User: The target is a uroporphyrinogen decarboxylase (URO-D) domain-containing protein from Planctomycetota: MRSYDIPAGDIVKLYTVLGCDMVYLANLWELGRKNLMNAHGRRCYVDGEIKTRAALEQVILPDISQVKERIKSVYEHCYEACLGLIYAVNFVPKTVSMAIGPLDYSMSLMDSPDFIKDFQKIASEYCVAELQTALEIGG
The starting design is a 92-residue minibinder: VNLFLHGGNIHVVFPPDDEDNSEFARAVLDVVVAFLPVLPNLSSDDEEEKERLKEELRQALRNLARVADDHGIPPEIVDAMAAYIYYWLYFQ

Backbone model:
């Protein structure tokens, strides 16, 4: 079950019922990941879709303000419930390798290093912005 | 608020109390900022730029170790984060 699809208050109530001290929030956005649904309704990563420079040029990353609003909403509910919050930001090598697909990523490191460099630059800039935004919420 | 590198993620930690971890979190962020340009430049022909980027990363890691020591953070935590950084540099 993805945390993005659940109201913040319901997430916090679930963790409270389970007796947890911390809420774990991840996967607010994904880039280029191809997922298939299994028989139990769970999403399973099978490959990346952003394999070329042309595909990279069409990428639109989520608005940072929407990400901030989601984290802030969950944080405020956690604060009221006296729970901590862990927010997970994908590290850039994971972001890029999952967006391309592990096999194609490995081949592109050798065959198309400028493509990898440009992709990592874009992902890095967003990663830093996402981290800075999350830190601002905590004060 | 604190930061840790673990499991392919950067974890932003909002503790349930009002602990002040800002100096350590800033040191971790500085390591992330210093690391991110190193990886895509490993294959570059500009040896001066590569060495400059690596030296900035080394300085950020030394500062992280210093800040961790100042705050009584076990050196094993810093060592694990440094090992994670070097894993990505070697196993691309």
């Amino acid at each position: 079950m993805r945390s993005y699809d659940i109201p913040a208050g319901d997430i916090v109530k679930l963790y409270t019922v389970l007796g947890c001290d911390m809420v774990y929030l991840a996967n607010l956005w994904e880039l280029g990941r191809k997922n298939l649904m299994n028989a139990h309704g769970r999403r399973c990563y099978v490959d990346g879709e952003i394999k070329t420079r042309a595909a990279l040029e069409q990428v639109i990353l989520p608005d940072i303000s929407q990400v901030k609003e989601r984290i802030k909403s969950v944080y405020e509910h956690c604060y009221e419930a006296c729970l901590g919050l862990i927010y997970a930001v994908n590290f850039v090598p994971k972001t890029v390798s999952m967006a391309i697909g592990p096999l194609d990523y490995s081949m592109s490191l050798m065959d198309s290093p400028d493509f990898i460099k440009d992709f990592q630059k874009i992902a890095s800039e967003y990663c830093v912005a996402e981290l800075q935004t999350a830190l601002e919420i905590g004060g | 608020v604190n930061l840790f590198l673990h499991g392919g993620n950067i974890h932003v930690v909002f503790p349930p109390d009002d602990e002040d971890n800002s100096e350590f979190a800033r040191a971790v962020l500085d390591v992330v900022v210093a690391f991110l340009p190193v990886l895509p430049n490993l294959s570059s022909d500009d040896e001066e730029e590569k060495e400059r980027l690596k030296e900035e990363l080394r300085q950020a890691l030394r500062n992280l170790a210093r800040v961790a020591d100042d705050h009584g953070i076990p050196p094993e935590i810093v060592d694990a984060m440094a090992a994670y950084i070097y894993y990505w540099l070697y196993f691309q």
Where do they meet?

Expert: The binder's second strand pairs with the target strand around L85 to V89. Its first helix lies along target K117 to L131, and its third covers target F91. All structures and binding outcomes here are computed by a prediction model, not measured.

User: The first candidate is P40I, in the binder's first helix, where proline touches target K117 and Q120. Is it predicted to undermine what the start does well?

Expert: No, it builds on it and becomes the incumbent, the best design so far. Isoleucine keeps both contacts and adds target K121, probably because its larger side chain reaches the lysine's nonpolar stem.

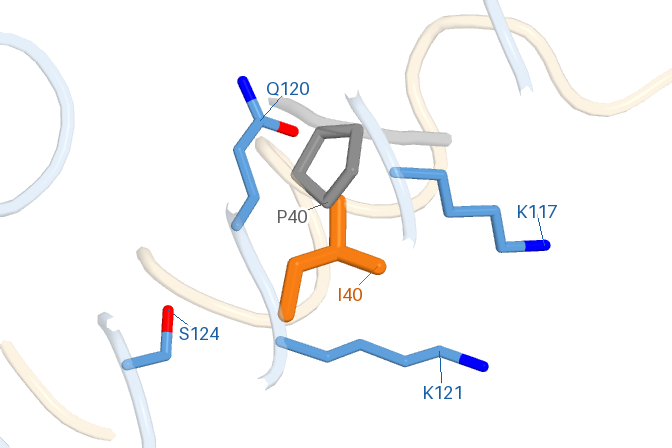
P40I beside target K117, Q120 and K121, with the old side chain gray, the new one orange and target residues blue. Only one of the repeated predictions is pictured each time, with dashes for its possible hydrogen bonds; the text counts only contacts that most of the models share.

User: Binder P16, in a loop, rests against target G84. Statement: P16R would impair predicted recognition. True?

Expert: Not true; recognition stays steady, so the incumbent stays. Arginine lies against target C82 and L83 instead, apparently an even trade of surface contacts.

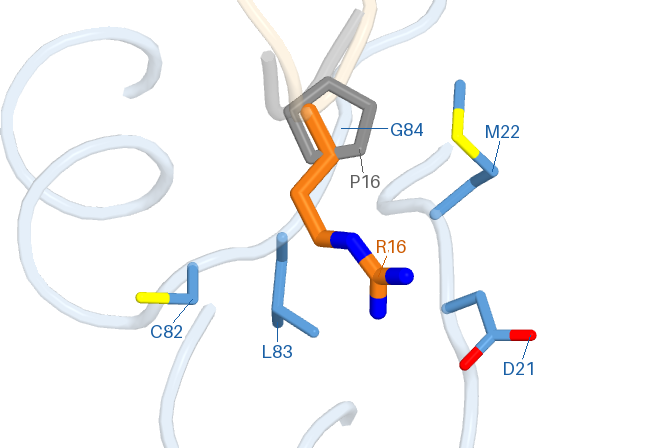
P16R near target D21, C82, L83 and G84.

User: Binder F14 sits among target I71, Y75, L85 and I137, hydrogen bonding backbone to backbone with L85. Binder L36 touches target V92 and S124. Is the interaction likely to be reinforced by F14P/L36A?

Expert: No, likely undermined, and severely. Proline retains only target Y75 and L85, while alanine just grazes S124. Proline has no amide hydrogen for strand pairing, a plausible cause, though the two changes are not separated.

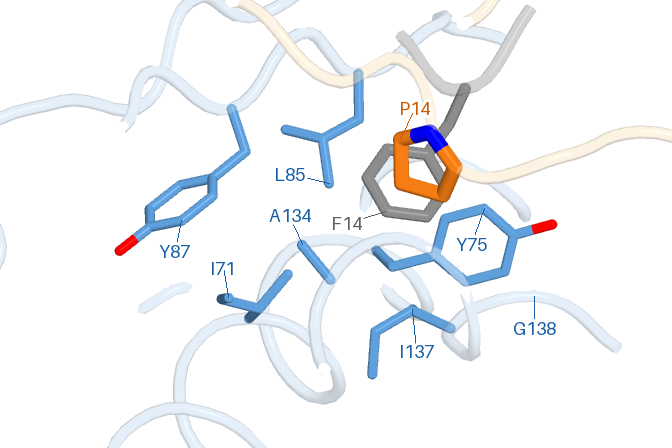
F14P among target I71, Y75, L85 and I137.

User: Binder L3 contacts target L135, and binder Q92 brushes target Y105 and L109. Does L3H/Q92N undermine the incumbent's predicted binding?

Expert: Yes, badly. The binder can no longer be placed reliably, so there are no contacts to interpret. Polar histidine may suit a leucine neighbor poorly, but either change could be responsible.

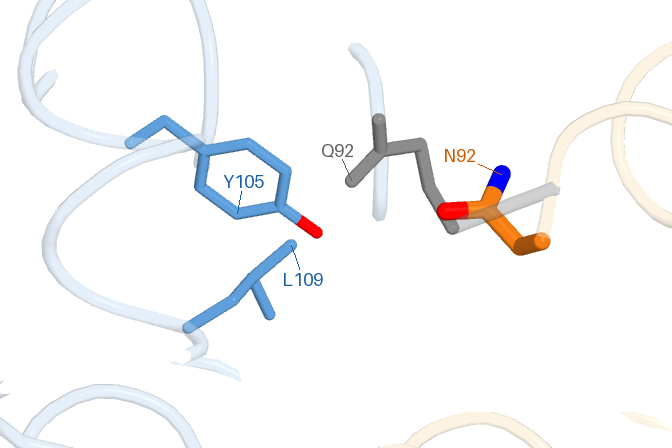
Q92N with target Y105 and L109.

User: On the pairing strand, binder N9 touches target A88, and binder V13 skims target M22, L85 and I86. Statement: N9G/V13I would impair predicted recognition. True?

Expert: Not true; it holds level. Both new residues make only glancing contact, and binder G8 loses its backbone bond to target F91. The contacts do not explain why this costs so little.

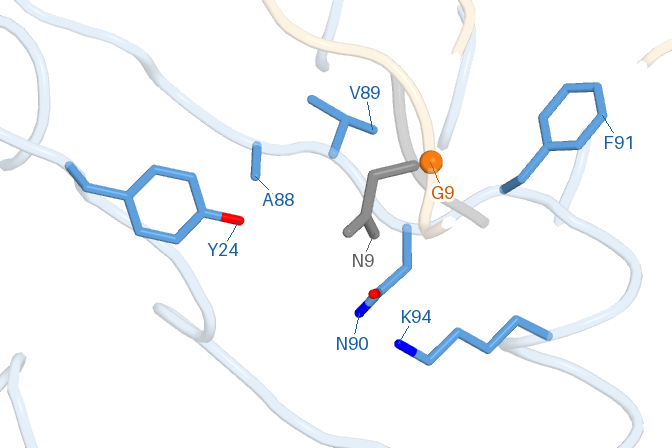
N9G near target A88, V89 and F91.

User: Is V13F/P16Y likely to reinforce the interaction, replacing that lightly engaged valine and the proline beside target G84?

Expert: No, it likely weakens it. Phenylalanine meets target M22 and I86, and tyrosine meets C82 and L83. The added contact does not explain the decline; perhaps the rings fit awkwardly at this end of the strand.

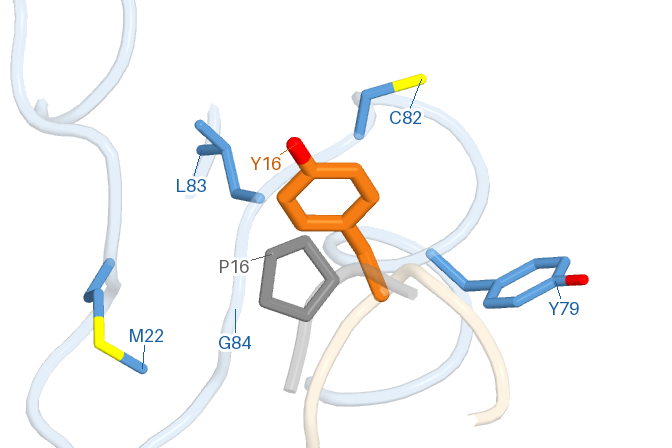
P16Y near target C82, L83 and G84.

User: Binder L36 touches target V92 and S124, and binder I40 spans target K117, Q120 and K121. Does L36R/I40A undermine the predicted fit?

Expert: Yes, heavily. Arginine keeps only target S124, and alanine scarcely reaches K117. Losing isoleucine's coverage probably hurts, and a positive charge near the target's lysines may add to that.

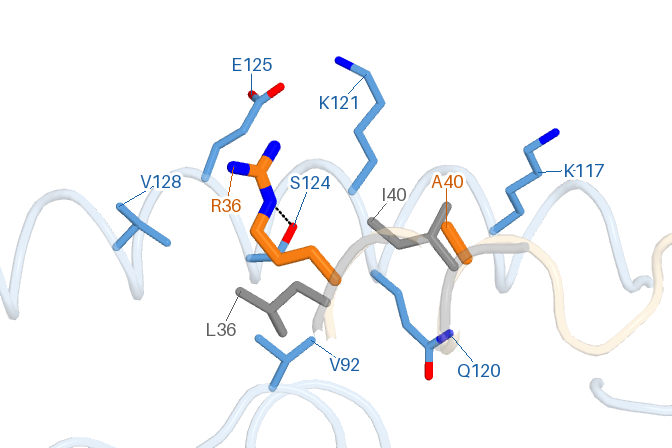
L36R/I40A facing target V92, K117, Q120, K121 and S124.

User: L36N/L42V changes that same leucine and a binder loop residue with no lasting target contact. Statement: it would impair predicted recognition. True?

Expert: Not true; recognition improves, and this becomes the incumbent. Asparagine keeps target S124, and valine grazes L109. New hydrogen bonds join binder L39's backbone to target Q120, and binder S43 to target L109's backbone. The pair may settle this stretch more favorably, though neither change can be credited alone.

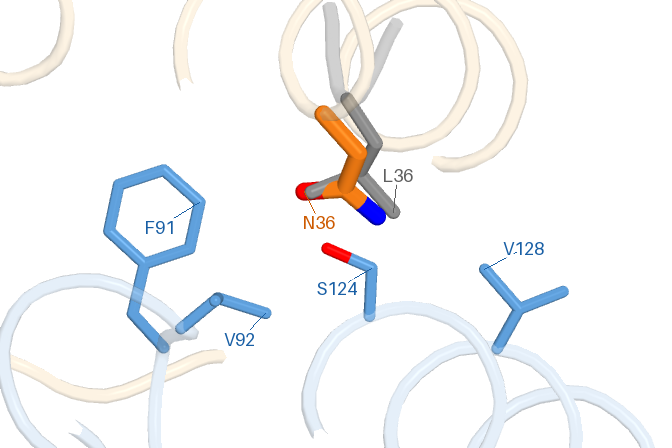
L36N near target V92, S124 and V128.

User: Binder V1 nestles against target L135 and G138. Is V1Q likely to reinforce the interaction?

Expert: No, it likely undermines it sharply. Glutamine finds no stable partner, and binder P16 and Q92 lose packing contacts too. In this design, valine may anchor the chain end in a way glutamine does not replace.

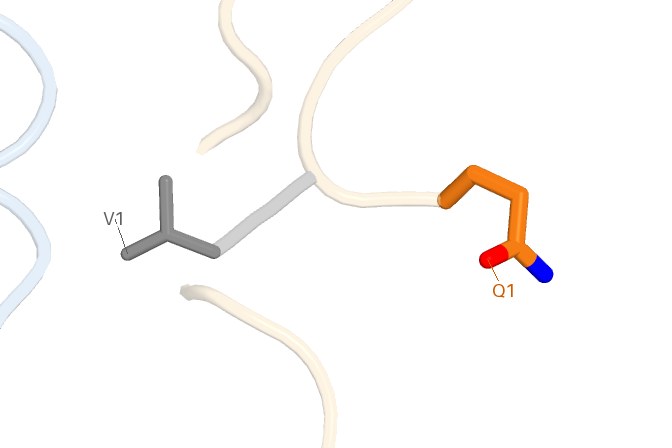
V1Q, with the old binder laid onto the new pose and no target residue near enough to draw.

User: Binder L29, in the first helix, touches target L131. Does L29M undermine the incumbent's predicted binding?

Expert: No, it keeps pace without displacing it. Methionine reaches target V128, L131 and Q132, but binder V33 loses V128, so contact seems mostly redistributed.

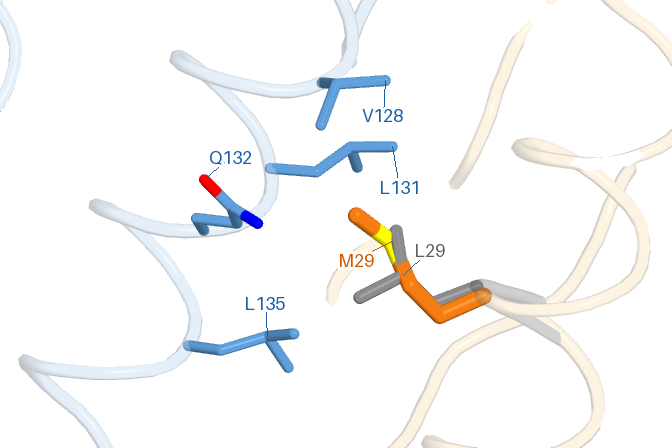
L29M beside target V128, L131 and Q132.

User: Binder V1 touches target L135 and G138, and binder S43 bonds to target L109's backbone. Statement: V1E/S43W would impair predicted recognition. True?

Expert: True, and greatly. No dependable binding arrangement emerges. A charge beside a nonpolar patch, or a bulky ring replacing serine, could each be at fault.

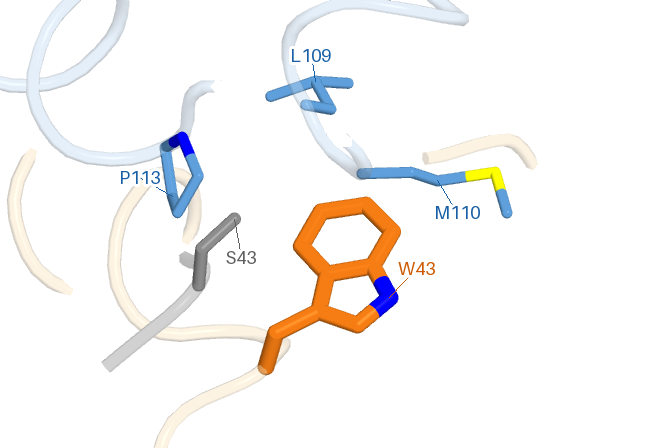
S43W near target L109, M110 and P113.

User: Binder F14 fills the pocket of target I71, Y75, L85, I137 and G138. Is F14M likely to reinforce the interaction?

Expert: No, it likely leaves it as is. Methionine gives up target I71 and I137, gains A134 and keeps the backbone bond to L85. A flexible hydrophobic side chain apparently suffices here.

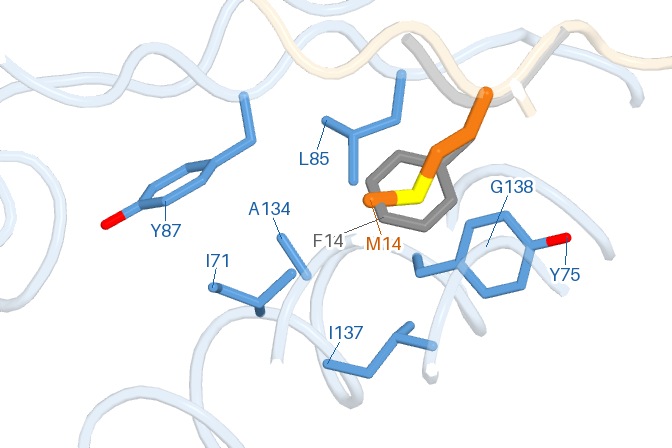
F14M among target Y75, L85, A134 and G138.

User: Binder L3 touches target L135, F14 occupies that pocket, P16 meets target L83 and G84, and S43 bonds to target L109. Does L3M/F14W/P16R/S43H undermine predicted binding?

Expert: No, it builds on the incumbent and replaces it. Methionine adds target L131. Tryptophan adds Y87, A134 and a hydrogen bond to I137's backbone. Arginine forms a salt bridge with target D21 and bonds to C82's backbone, while histidine loses serine's bond. A fuller pocket with new polar links plausibly helps, but no change is isolated, and P16R alone was neutral earlier.

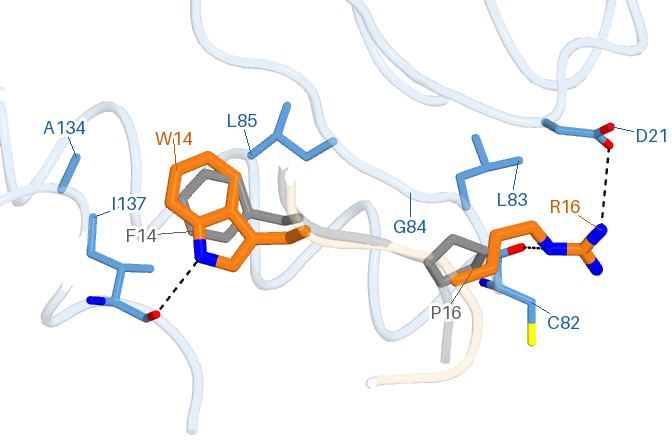
F14W/P16R with target D21, C82, L85, A134 and I137.

User: Binder R16 now engages target D21, C82 and L83, while binder Y84 has no persistent contact. Statement: R16K/Y84R would impair predicted recognition. True?

Expert: Not true; recognition stays steady. Lysine touches only target C82, and the new arginine stays unengaged. This suggests the salt bridge is dispensable.

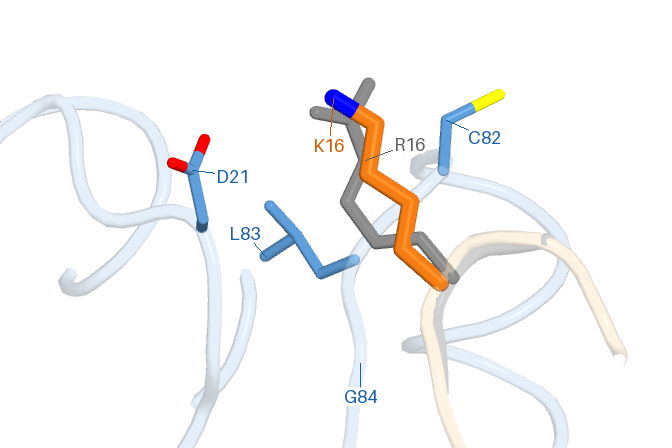
R16K near target D21, C82 and L83.

User: Besides binder R16 at target D21, binder L29 touches target L131, N36 touches target S124, and W88 covers target F91, P93 and K94. Is R16K/L29R/N36Q/W88H likely to reinforce the interaction?

Expert: No, the prediction is about level. Lysine keeps the salt bridge, arginine shifts to target L135, glutamine reaches V92 and bonds to S124's backbone, and histidine retains F91 and P93. These positions seem tolerant, though gains could mask losses.

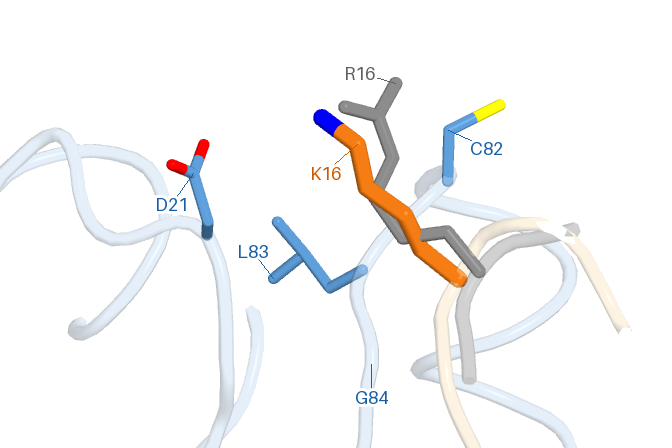
R16K beside target D21, C82, L83 and G84.

User: Binder L64, in the second helix, has no regular contact with the target. Does L64I undermine predicted binding?

Expert: No, it keeps pace. Isoleucine also stays clear of the target, as expected for a conservative swap away from the interface.

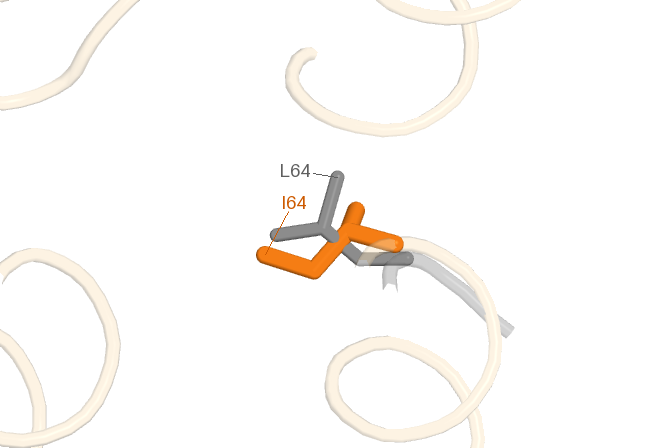
L64I, with no target residue near enough to draw.

User: Binder V1 now touches only target L135, and binder Y84 remains unengaged. Statement: V1Q/Y84E would impair predicted recognition. True?

Expert: Not true; it stays steady. Glutamate finds no partner, but this time glutamine touches target L135 and bonds to the backbones of L135 and I137. Those bonds may compensate for losing valine. The difference from the earlier V1Q could come from Y84E or from the changes adopted since.

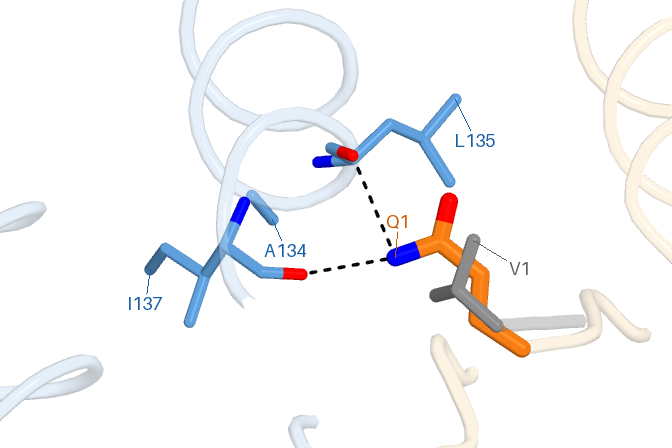
V1Q near target A134, L135 and I137.

User: Binder I85, in the third helix, leans on target F91. Is I85L likely to reinforce the interaction?

Expert: No, likely left as is. Leucine touches the same ring, so either nonpolar shape appears adequate.

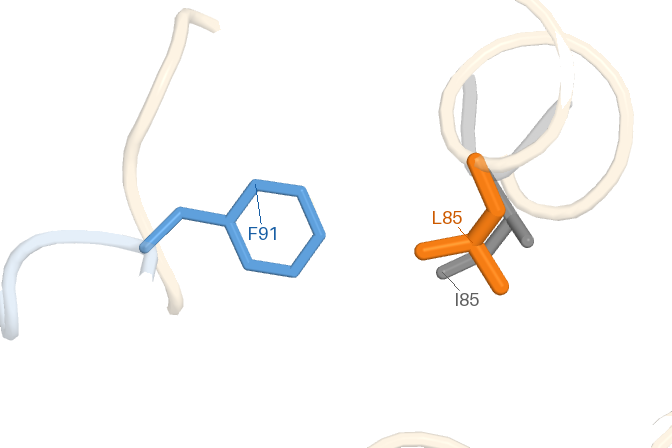
I85L against target F91.

User: Binder N9 touches target A88 and bonds to N90, W14 fills its pocket, R16 pairs with target D21, and P37 makes no lasting contact. Does N9H/W14F/R16K/P37E undermine predicted binding?

Expert: No, it keeps pace, and the incumbent stays. Histidine keeps the bond to target N90, lysine keeps the salt bridge, and glutamate is unengaged. Phenylalanine loses target I71, Y87 and the bond to I137, but preserves strand pairing, which may be why little changes.

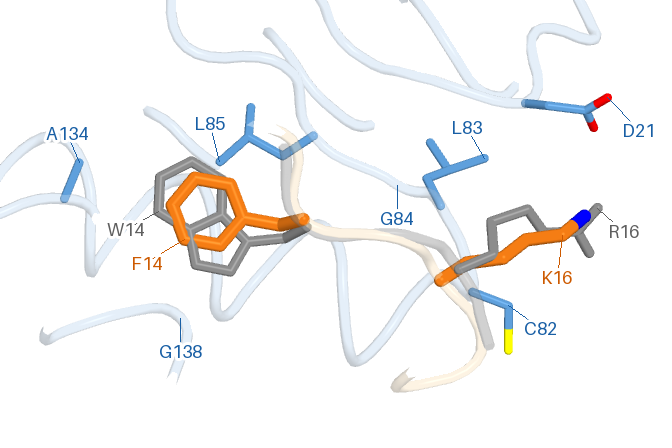
W14F/R16K with target D21, C82, L85 and A134.

User: Which design is best overall, and what does this target want?

Expert: The best carries L3M/F14W/P16R/L36N/P40I/L42V/S43H and is predicted to bind far better than the start, with a confidently modelled interface: VNMFLHGGNIHVVWPRDDEDNSEFARAVLDVVVAFNPVLINVHSDDEEEKERLKEELRQALRNLARVADDHGIPPEIVDAMAAYIYYWLYFQ

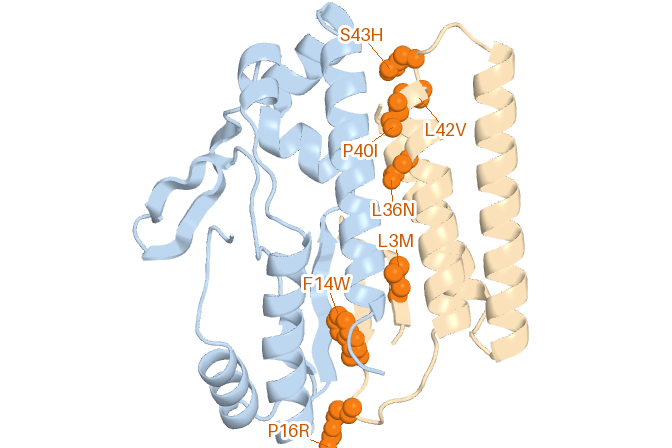
The final complex, with the target pale blue, the binder pale orange and side chains that differ from the start as orange spheres.

The predictions favor a paired strand, with binder positions 8, 10, 12 and 14 bonding to the backbones of target F91, V89, Y87 and L85. Position 14 suits a large hydrophobic residue: tryptophan, phenylalanine or methionine. Binder I10, F35, I85 and W88 surround target F91, while nonpolar V1 and M3 cover target L135, though glutamine can serve at position 1 when it finds backbone partners.

Along the first helix, they favor isoleucine at 40 against target K117, Q120 and K121, the only gain traced to a single change. Position 36 accepts asparagine or glutamine beside target S124. Arginine or lysine at 16 can pair with target D21, but that appears optional.

They disfavor leaving position 1 without a partner. Proline at 14, alanine or arginine at 36, alanine at 40 and paired aromatics at 13 and 16 are also suspect, as are L3H/Q92N and V1E/S43W, although all of these fare poorly in combinations that leave individual blame uncertain.